# Designing a minibinder against a Fusarium fucose-specific lectin

The target was the fucose-specific lectin from Fusarium, a protein that recognizes fucose-containing sugars; the sequence used may be one domain of it.

Target sequence: MASNSIFRELPRDIAAVVFHGKSYIFFVNSNHELCYLRSPQGSNKDFEHHIVEVKNGNLKVKCGSRQVAAMAWMGDKQQEIRIYCVAPEDGQCEKRGYIQEVAFNRANGWELGTLGYDDPKQWIDSDASLSSCALVWPDKPNQPDLSLFVSGKDQRGCPKVARYFYDWHTNSGTWVEDGVISKKVSNW

The binder was a 65-residue helical minibinder, and each candidate was built from the best design so far, called here the parent sequence.

Starting binder sequence: MTPFSELSREEQADRIRRKLSYAMSPSPAAIEAALRVMAEGGGEALQLGSQEQVQRLVEAARARA

Co-folded model of the target and the binder:
């Protein structure tokens, strides 16, 4: 299969998860599209390329952003998956970026999720790293502990890591900023 | 963000479906049950801020499935 120039920029950021028995590797291409490679069932070979097309709106990625995170967990009876990328304010490629959630819905396929669509936008610098994880506690299986971690700089330009989490208590559930969880990410 | 009470019924259902989808893949009947529970709470959807309240909503949605 011949490579094209779009994929020459993939190595900067990728996010990998297992979802429904297949490996997914999410990335943003040079056309500002959220994409993934998907394996066959039970394999890490013969990946197929796909572009994420959402059904409930238009997904745009901020110009120059390669930031992506993904997580998957076991919900009730099936796995759930969320992908996070950076969308531009007002859909205008050059405007500031906010974290946009993308979800898979059995009936609708890919769709814009709560964060960035229903909930207030959480702004993120284009040079920040984005990562995510999900914890399902045995005693609270219906309230997974969902986190986003964002690198950045404080007002003095010192490196930090901040956390956002899904607060099951506020407004029937919403994403909130937990704040800076560490400034111990470099010599400063 | 638009207050929940100002959303159309369809928009309310979609928002509820997205919130439930962190824990489950809700059926149309489950979404309708959750909407009825929230309507019976007299705007309690805007006041659901506890794990117990979210759990009640999820359980009500499952009971209708």
């Amino acid at each position: 299969m011949a490579s094209n120039s779009i994929f020459r920029e993939l190595p900067r950021d990728i996010a990998a998860v297992v979802f429904h028995g297949k490996s997914y590797i999410f990335f943003v291409n040079s056309n500002h599209e959220l994409c993934y490679l998907r394996s066959p069932q039970g394999s890490n070979k013969d990946f197929e390329h796909h572009i994420v097309e959402v059904k409930n709106g238009n997904l745009k990625v901020k110009c120059g952003s390669r930031q992506v995170a993904a997580m998957a967990w076991m919900g009730d009876k099936q796995q759930e998956i969320r992908i996070y990328c950076v969308a531009p304010e007002d859909g205008q490629c050059e405007k500031r970026g906010y974290i946009q959630e993308v979800a898979f819905n059995r009936a609708n396929g890919w769709e814009l999720g709560t964060l960035g669509y229903d909930d207030p936008k959480q702004w993120i610098d284009s040079d920040a790293s984005l990562s995510s994880c999900a914890l399902v506690w045995p005693d609270k299986p219906n309230q997974p502990d969902l986190s986003l971690f964002v690198s950045g700089k404080d007002q003095r330009g010192c490196p930090k890591v901040a956390r956002y989490f899904y607060d099951w208590h506020t407004n029937s559930g919403t994403w909130v900023e937990d704040g800076v969880i560490s400034k111990k990410v470099s010599n400063w | 963000m638009t207050p929940f009470s100002e959303l159309s019924r369809e928009e309310q259902a979609d928002r509820i479906r997205r919130k439930l989808s962190y824990a489950m893949s809700p059926s149309p009947a489950a979404i309708e049950a959750a909407l009825r529970v929230m309507a019976e709470g007299g705007g309690e959807a805007l006041q659901l801020g506890s794990q117990e309240q979210v759990q009640r909503l999820v359980e009500a949605a499952r009971a209708r499935a």

The structures were predicted and the binding outcomes were scored from them, so nothing below was measured at the bench.

The site on the target combines strands and loops. Its strands contribute Trp73, Arg82, Glu101, Glu111, Leu146, Tyr166 and Trp175, a mixture of aromatic and charged side chains. Around them lie loops containing Asp76, Gln78, Tyr117 and Asp118, and a long loop running from Trp168 to Thr174. In the starting model, binder helix 1 supplied most of the contacts. Tyr22 sat among the target's Trp73, Tyr166, Trp168 and Trp175, while binder Arg15, Arg17 and Arg18 faced the acidic residues Asp118 and Glu111. Helix 4 added contacts near target Asn142 and Gln143.

## 1. R17N/Q51A

Predicted affinity for the R17N/Q51A variant went down sharply, and the parent sequence was kept. In the parent, Arg17 on helix 1 formed a salt bridge with the target's Glu111, and Gln51 on helix 4 packed against target Lys140 and Gln143. With both substitutions in place, the model no longer gave a trustworthy placement of the binder, so there were no new contacts to compare. Asparagine has no charge to offer Glu111, which probably hurt, but the pair was tested together and the damage cannot be divided between them.

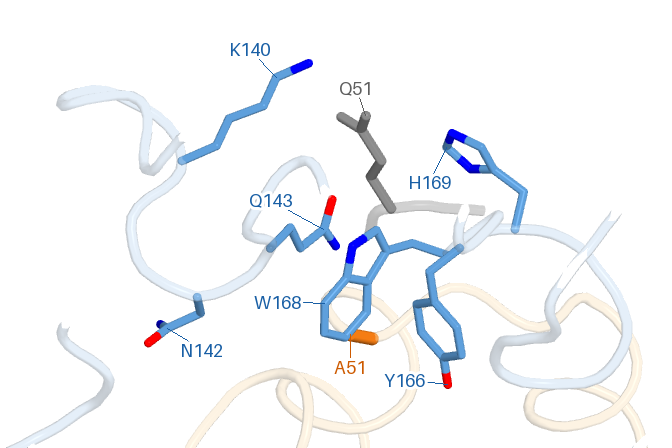
Q51A laid onto the earlier design's pose, with the old side chain in gray, the new one in orange and target residues Lys140, Asn142, Gln143, Tyr166, Trp168 and His169 in blue. Throughout, dashed lines are the polar contacts of just the one model drawn; some don't hold up in repeat predictions, and the text doesn't count them.

## 2. Q47D

With Q47D introduced, the predicted verdict for binding was no change, and the parent sequence stayed as it was. Gln47, on helix 3, had no lasting contact with the target. Asp47 gained a hydrogen bond to target His169 and packed against it. Elsewhere, binder Met1 now packed on Pro120, and the backbones of Leu46 and Leu48 paired with those of target Ser172 and Trp168. Against that, Ala23 lost its backbone pairing with Asp76 and its packing on Asn142. The likeliest reading is that these gains and losses roughly cancelled.

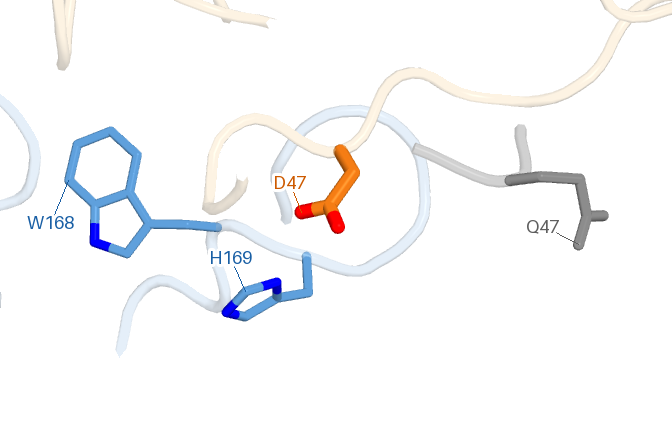
Q47D, with the old binder laid onto the new pose and target residues Trp168 and His169 shown.

## 3. I16V/A23I

Computationally, the binder carrying I16V/A23I bound favorably compared with the parent sequence, and it became the new parent. Residue 16 on helix 1 had no lasting target contact as isoleucine or as valine. Residue 23, one turn or so further along, kept its backbone pairing with target Asp76. Its side chain still packed on Asn142, exchanging Trp168 for Pro144. Met1 also came to pack on Pro120, Asn171 and Thr174, while Arg15 and Lys19 gave up some contacts. The larger nonpolar side chain at 23 may fill the space beside Pro144 better than alanine did, though I16V was never tested alone and could have contributed.

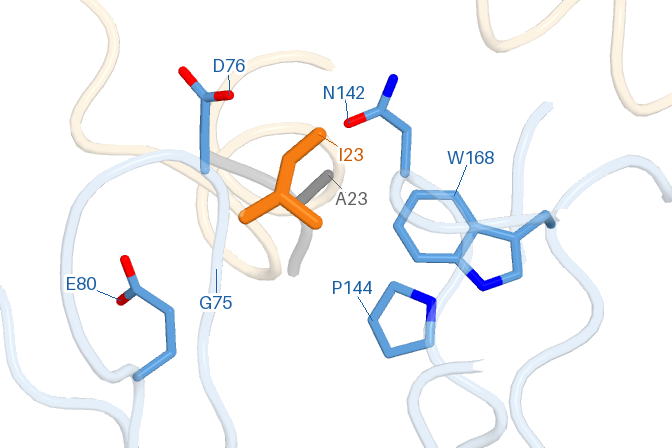
A23I, with target residues Gly75, Asp76, Glu80, Asn142, Pro144 and Trp168 shown.

## 4. V54L

It was V54L that was evaluated next, and the resulting binder was predicted to be a tighter binder of the target than the parent sequence. It was carried forward. Residue 54 lies on helix 4, facing the target's Gln143, Trp168 and His169, and it packed on all three both before and after the substitution. The only listed loss was the packing of Gln51 on Lys140. Since the partners did not change, the contact list alone does not account for the gain; leucine's slightly larger nonpolar side chain may simply cover the same patch more fully.

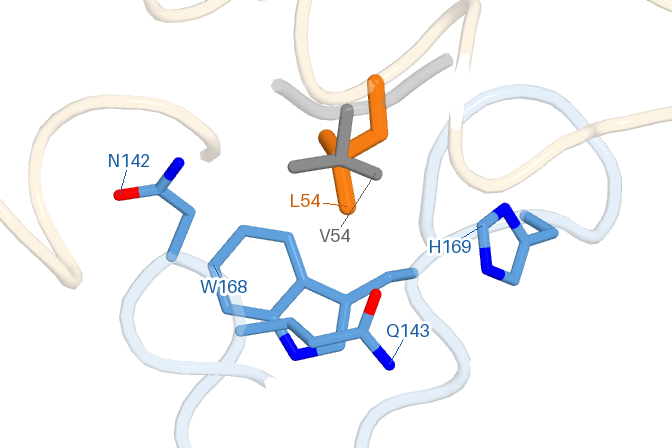
V54L, with target residues Asn142, Gln143, Trp168 and His169 shown.

## 5. M24I/L54Q

Predicted affinity for the M24I/L54Q variant went down sharply, so the parent sequence was retained. Met24, in the loop after helix 1, had only brushed target Asp76 and Glu80; as isoleucine it packed on Asp76. Leu54 had packed on Gln143, Trp168 and His169, and Gln54 held none of them steadily. Met1 also lost its contacts with Asn171 and Thr174, and the backbone of Thr2 lost its hydrogen bond to Asn171. Replacing a nonpolar side chain with a polar one against Trp168 is a plausible cause, but M24I came along with it and its share is unknown.

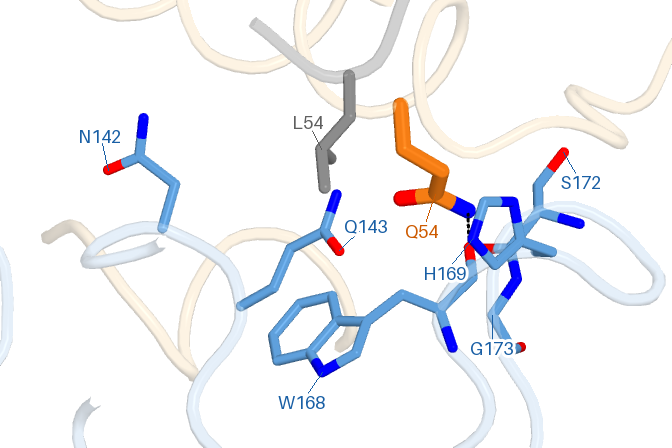
L54Q, with target residues Asn142, Gln143, Trp168, His169, Ser172 and Gly173 shown.

## 6. L48K

With L48K introduced, the predicted verdict for binding was improvement, and this candidate became the parent sequence. Leu48 sits at the end of helix 3, and in the parent it had no lasting contact with the target. Lys48 did little more, coming only loosely near target His169 and Thr170. Met38 on helix 2 now packed on Ser172. These small changes do not really explain the result. One possibility is that a charged, water-friendly side chain suits this sparsely contacted position better than a greasy one.

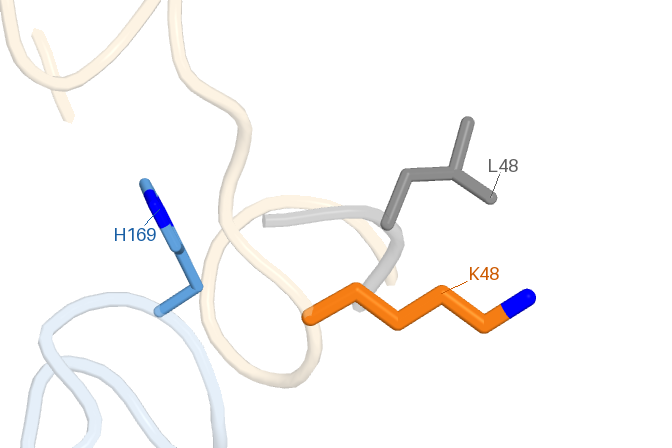
L48K, with the old binder laid onto the new pose and target residue His169 shown.

## 7. R18N

Computationally, the binder carrying R18N bound far less favorably than the parent sequence, which was kept. Arg18 on helix 1 had been doing several jobs at once: a salt bridge with target Asp118, a hydrogen bond to Thr114, and packing on Gly113 and Tyr117. With asparagine there, the predicted complex lost any dependable arrangement. Asparagine is shorter and uncharged, so it probably could not replace the pairing with Asp118.

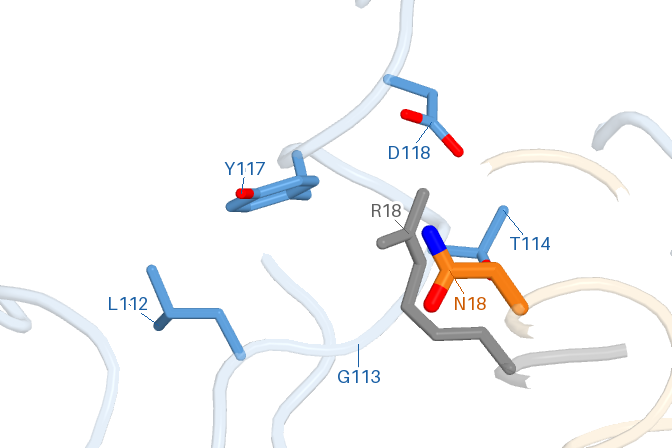
R18N laid onto the earlier design's pose, with target residues Leu112, Gly113, Thr114, Tyr117 and Asp118 shown.

## 8. D14N/R18I

It was D14N/R18I that was evaluated here, and the resulting binder was predicted to be a much looser binder of the target than the parent sequence. The parent was kept. Asp14 had only a marginal contact with target Tyr117, and Asn14 had none. At position 18, isoleucine packed on Thr114 but lost the salt bridge with Asp118 and the packing on Gly113 and Tyr117. Met1 and Phe4 also lost contacts with the target. The loss of positive charge opposite Asp118 is the likely problem, as it could have been with asparagine, although D14N prevents a clean assignment.

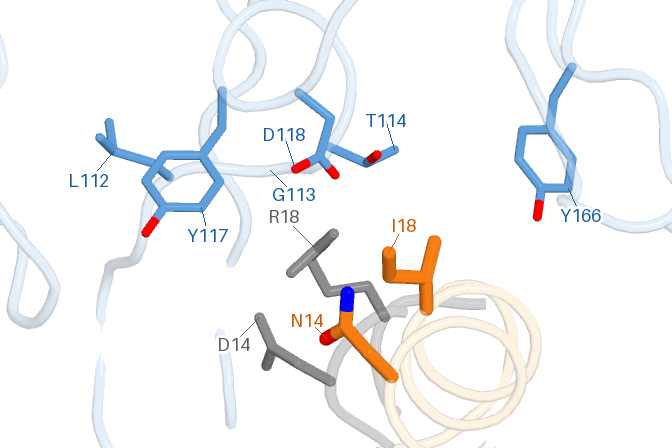
R18I and D14N, with target residues Leu112, Gly113, Thr114, Tyr117, Asp118 and Tyr166 shown.

## 9. F4W

Predicted affinity for the F4W variant went down sharply, and the parent sequence remained in place. Phe4 is in the loop leading into helix 1. It packed on target Asn171 and Ser172, and its backbone made a hydrogen bond to Asn171. Trp4 kept only the packing on Ser172. The hydrogen bonds from the Thr2 backbone to Asn171, and from the Arg15 side chain to the backbones of Asn171 and Gly173, disappeared as well. Tryptophan is still aromatic, so its greater bulk is the more likely difficulty.

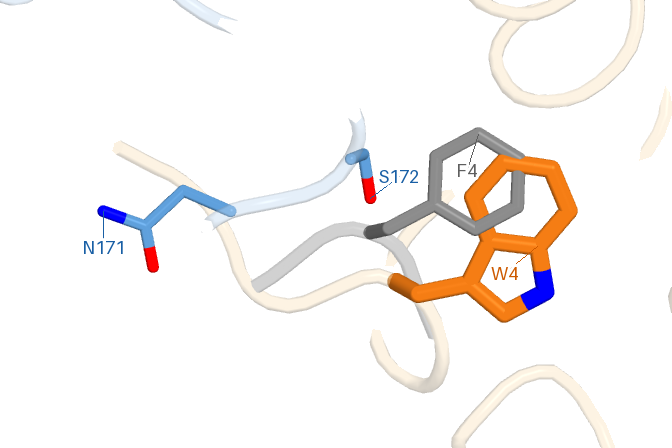
F4W, with target residues Asn171 and Ser172 shown.

## 10. T2E

With T2E introduced, the predicted verdict for binding was severe impairment, and the parent sequence was kept. Thr2, near the start of the binder, had made a hydrogen bond to target Asn171 through its backbone. Glu2 made no lasting contact. Met1 stopped packing on Asn171, and the hydrogen bonds to that residue from the Phe4 backbone and the Arg15 side chain also went. Because the original bond did not depend on threonine's side chain, the larger, negatively charged glutamate probably displaced the whole segment.

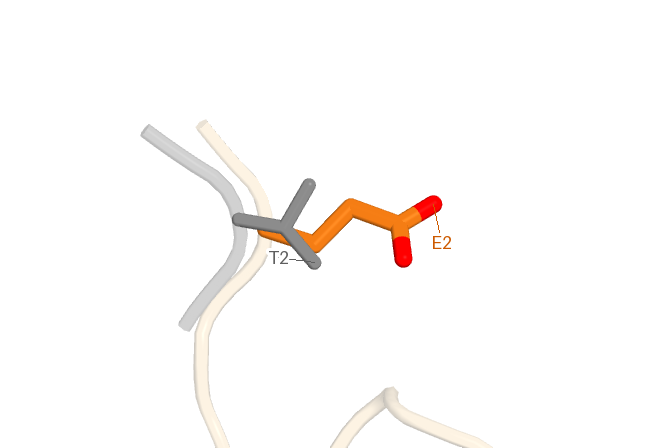
T2E, with the old binder laid onto the new pose; no target residue is close enough to be drawn.

## 11. K19R

Computationally, the binder carrying K19R bound comparably to the parent sequence, so the parent did not change. On helix 1, the Lys19 side chain formed hydrogen bonds to the backbones of target Trp168 and Ser172 and packed on Trp168. Arg19 kept all of this and added packing on Ser172. In exchange, Arg18 lost its packing on Gly113 and Met38 lost its contact with Ser172. Both side chains are long and positively charged, which fits the similar result.

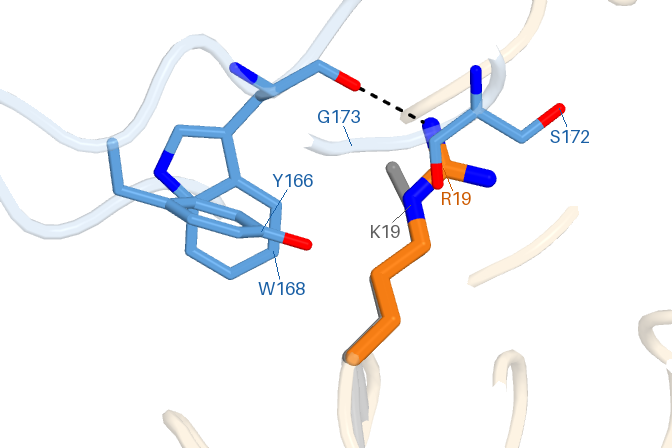
K19R, with target residues Tyr166, Trp168, Ser172 and Gly173 shown.

## 12. F4V

It was F4V that was evaluated, and the resulting binder was predicted to be a much looser binder of the target than the parent sequence, which was retained. Val4 lost the packing on Asn171 and Ser172 as well as the backbone hydrogen bond to Asn171. Met1 and Thr2 let go of their partners too. Lys19 picked up new contacts with Tyr166, Asn171 and Ser172, evidently without making up the difference. Valine is smaller than phenylalanine and has no ring, so it probably cannot reach across the same surface.

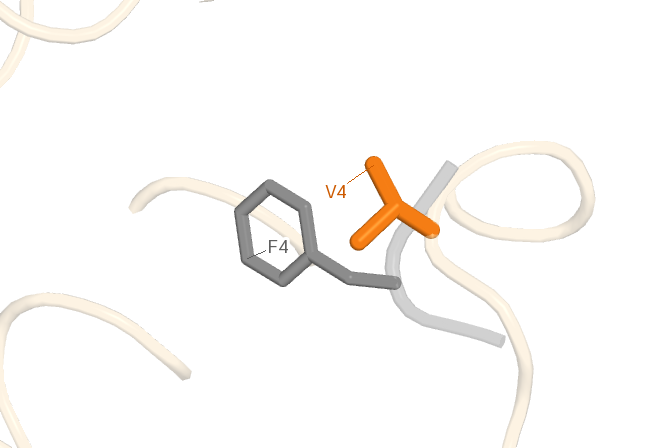
F4V, with the old binder laid onto the new pose; no target residue is close enough to be drawn.

## 13. S21R/Y22R

Predicted affinity for the S21R/Y22R variant went down sharply, leaving the parent sequence in place. Ser21 had formed hydrogen bonds to target Arg82 through both its backbone and its side chain. Tyr22 packed on Trp73, Arg82, Glu101, Leu146, Tyr166 and Trp168, with hydrogen bonds to Glu101 and Trp175. After the double substitution, no reliable placement was predicted. Losing the aromatic ring from this largely aromatic pocket probably mattered, but the two arginines were never tried separately.

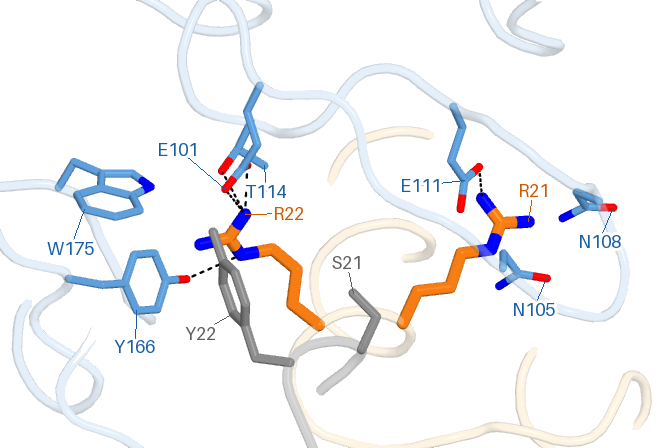
Y22R and S21R, with target residues Glu101, Asn105, Asn108, Glu111, Thr114, Tyr166 and Trp175 shown.

## 14. R17Y

With R17Y introduced, the predicted verdict for binding was impairment, plain rather than extreme, and the parent sequence was kept. Arg17 had a salt bridge with target Glu111. Tyr17 stayed engaged, with hydrogen bonds to Asn105 and Glu111 and packing on Glu111. Arg15 also gained contacts with Ser172, but Met1 lost Pro120, and the backbones of Thr2 and Phe4 lost their hydrogen bonds to Asn171. Tyrosine can hydrogen-bond to Glu111 but cannot answer its charge, which may be why the substitution fell short.

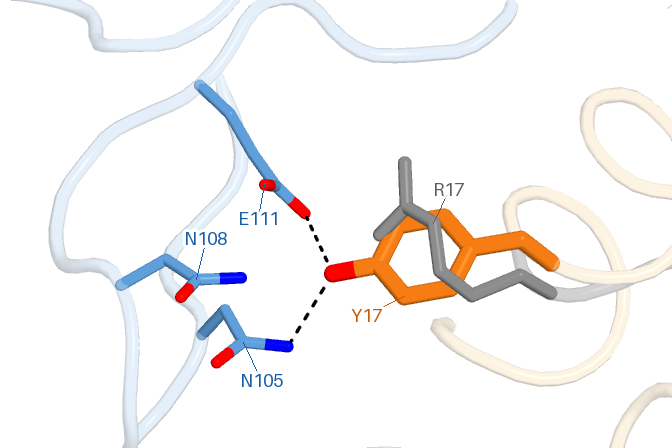
R17Y, with target residues Asn105, Asn108 and Glu111 shown.

## 15. R17I

Computationally, the binder carrying R17I bound far less favorably than the parent sequence, which again stood. The salt bridge between Arg17 and target Glu111 was removed, and the model could not place the binder with any assurance. Isoleucine has neither charge nor hydrogen-bonding groups in its side chain, so it probably left Glu111 without a partner.

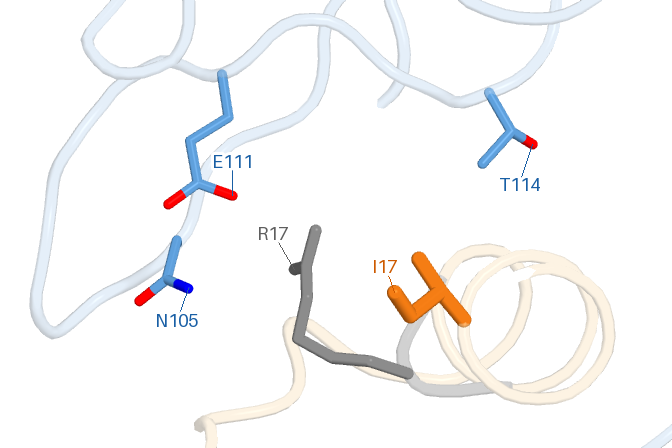
R17I, with target residues Asn105, Glu111 and Thr114 shown.

## 16. Q51Y/L54K

It was Q51Y/L54K that was evaluated, and the resulting binder was predicted to be a much looser binder of the target than the parent sequence, which was kept. Both positions are on helix 4. Gln51 had a hydrogen bond to target Gln143, and Leu54 packed on Gln143, Trp168 and His169. The altered binder had no dependable predicted pose. A charged lysine is a doubtful replacement for leucine against Trp168, but the larger tyrosine at 51 may have been just as harmful.

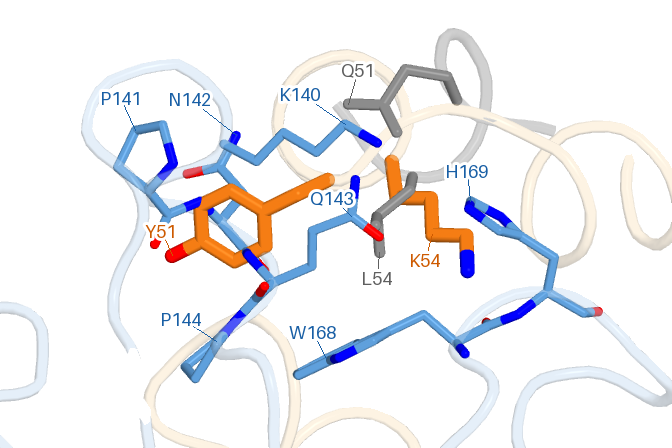
Q51Y and L54K laid onto the earlier design's pose, with target residues Lys140, Pro141, Asn142, Gln143, Pro144, Trp168 and His169 shown.

## The final design

The best design was the one carrying I16V, A23I, V54L and L48K, predicted to bind far better than the starting sequence.

Final binder sequence: MTPFSELSREEQADRVRRKLSYIMSPSPAAIEAALRVMAEGGGEALQKGSQEQLQRLVEAARARA

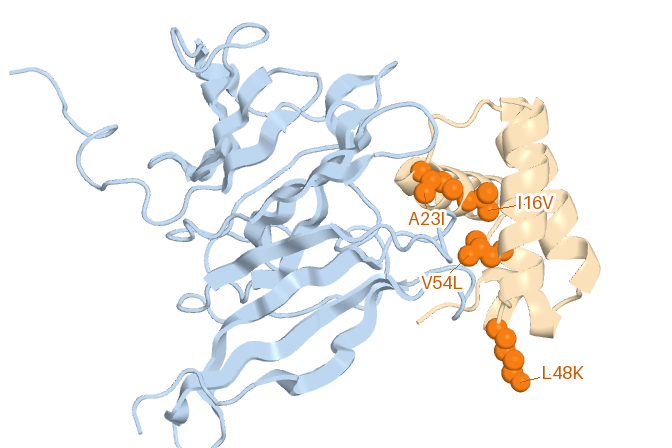
The whole final complex, with the target in pale blue, the binder in pale orange and the side chains that differ from the start as orange spheres.

## What this target wants from a binder

The predictions favor a binder whose first helix brings positive charge to the target's acidic residues. Position 17 should stay arginine, opposite Glu111: tyrosine was worse and isoleucine far worse, and asparagine failed alongside Q51A. Position 18 also favors arginine, opposite Asp118, since asparagine alone was far worse and isoleucine failed alongside D14N. Position 19 accepts either lysine or arginine.

Tyr22 is best left in its aromatic pocket, with Ser21 beside it, though the evidence against arginine comes only from changing both. At 23, isoleucine is favored over alanine, with the reservation that I16V arrived with it.

The opening segment tolerated little. Phenylalanine at 4 was preferred to both a larger and a smaller nonpolar side chain, and glutamate at 2 should be avoided. On helix 4, position 54 favors a nonpolar side chain, leucine over valine, against Gln143, Trp168 and His169. Glutamine and lysine there both appeared in failed pairs, so the warning against polar replacements is reasonable but not isolated. Lysine is favored at 48 for reasons the contacts do not show, while 47 seems indifferent to glutamine or aspartate.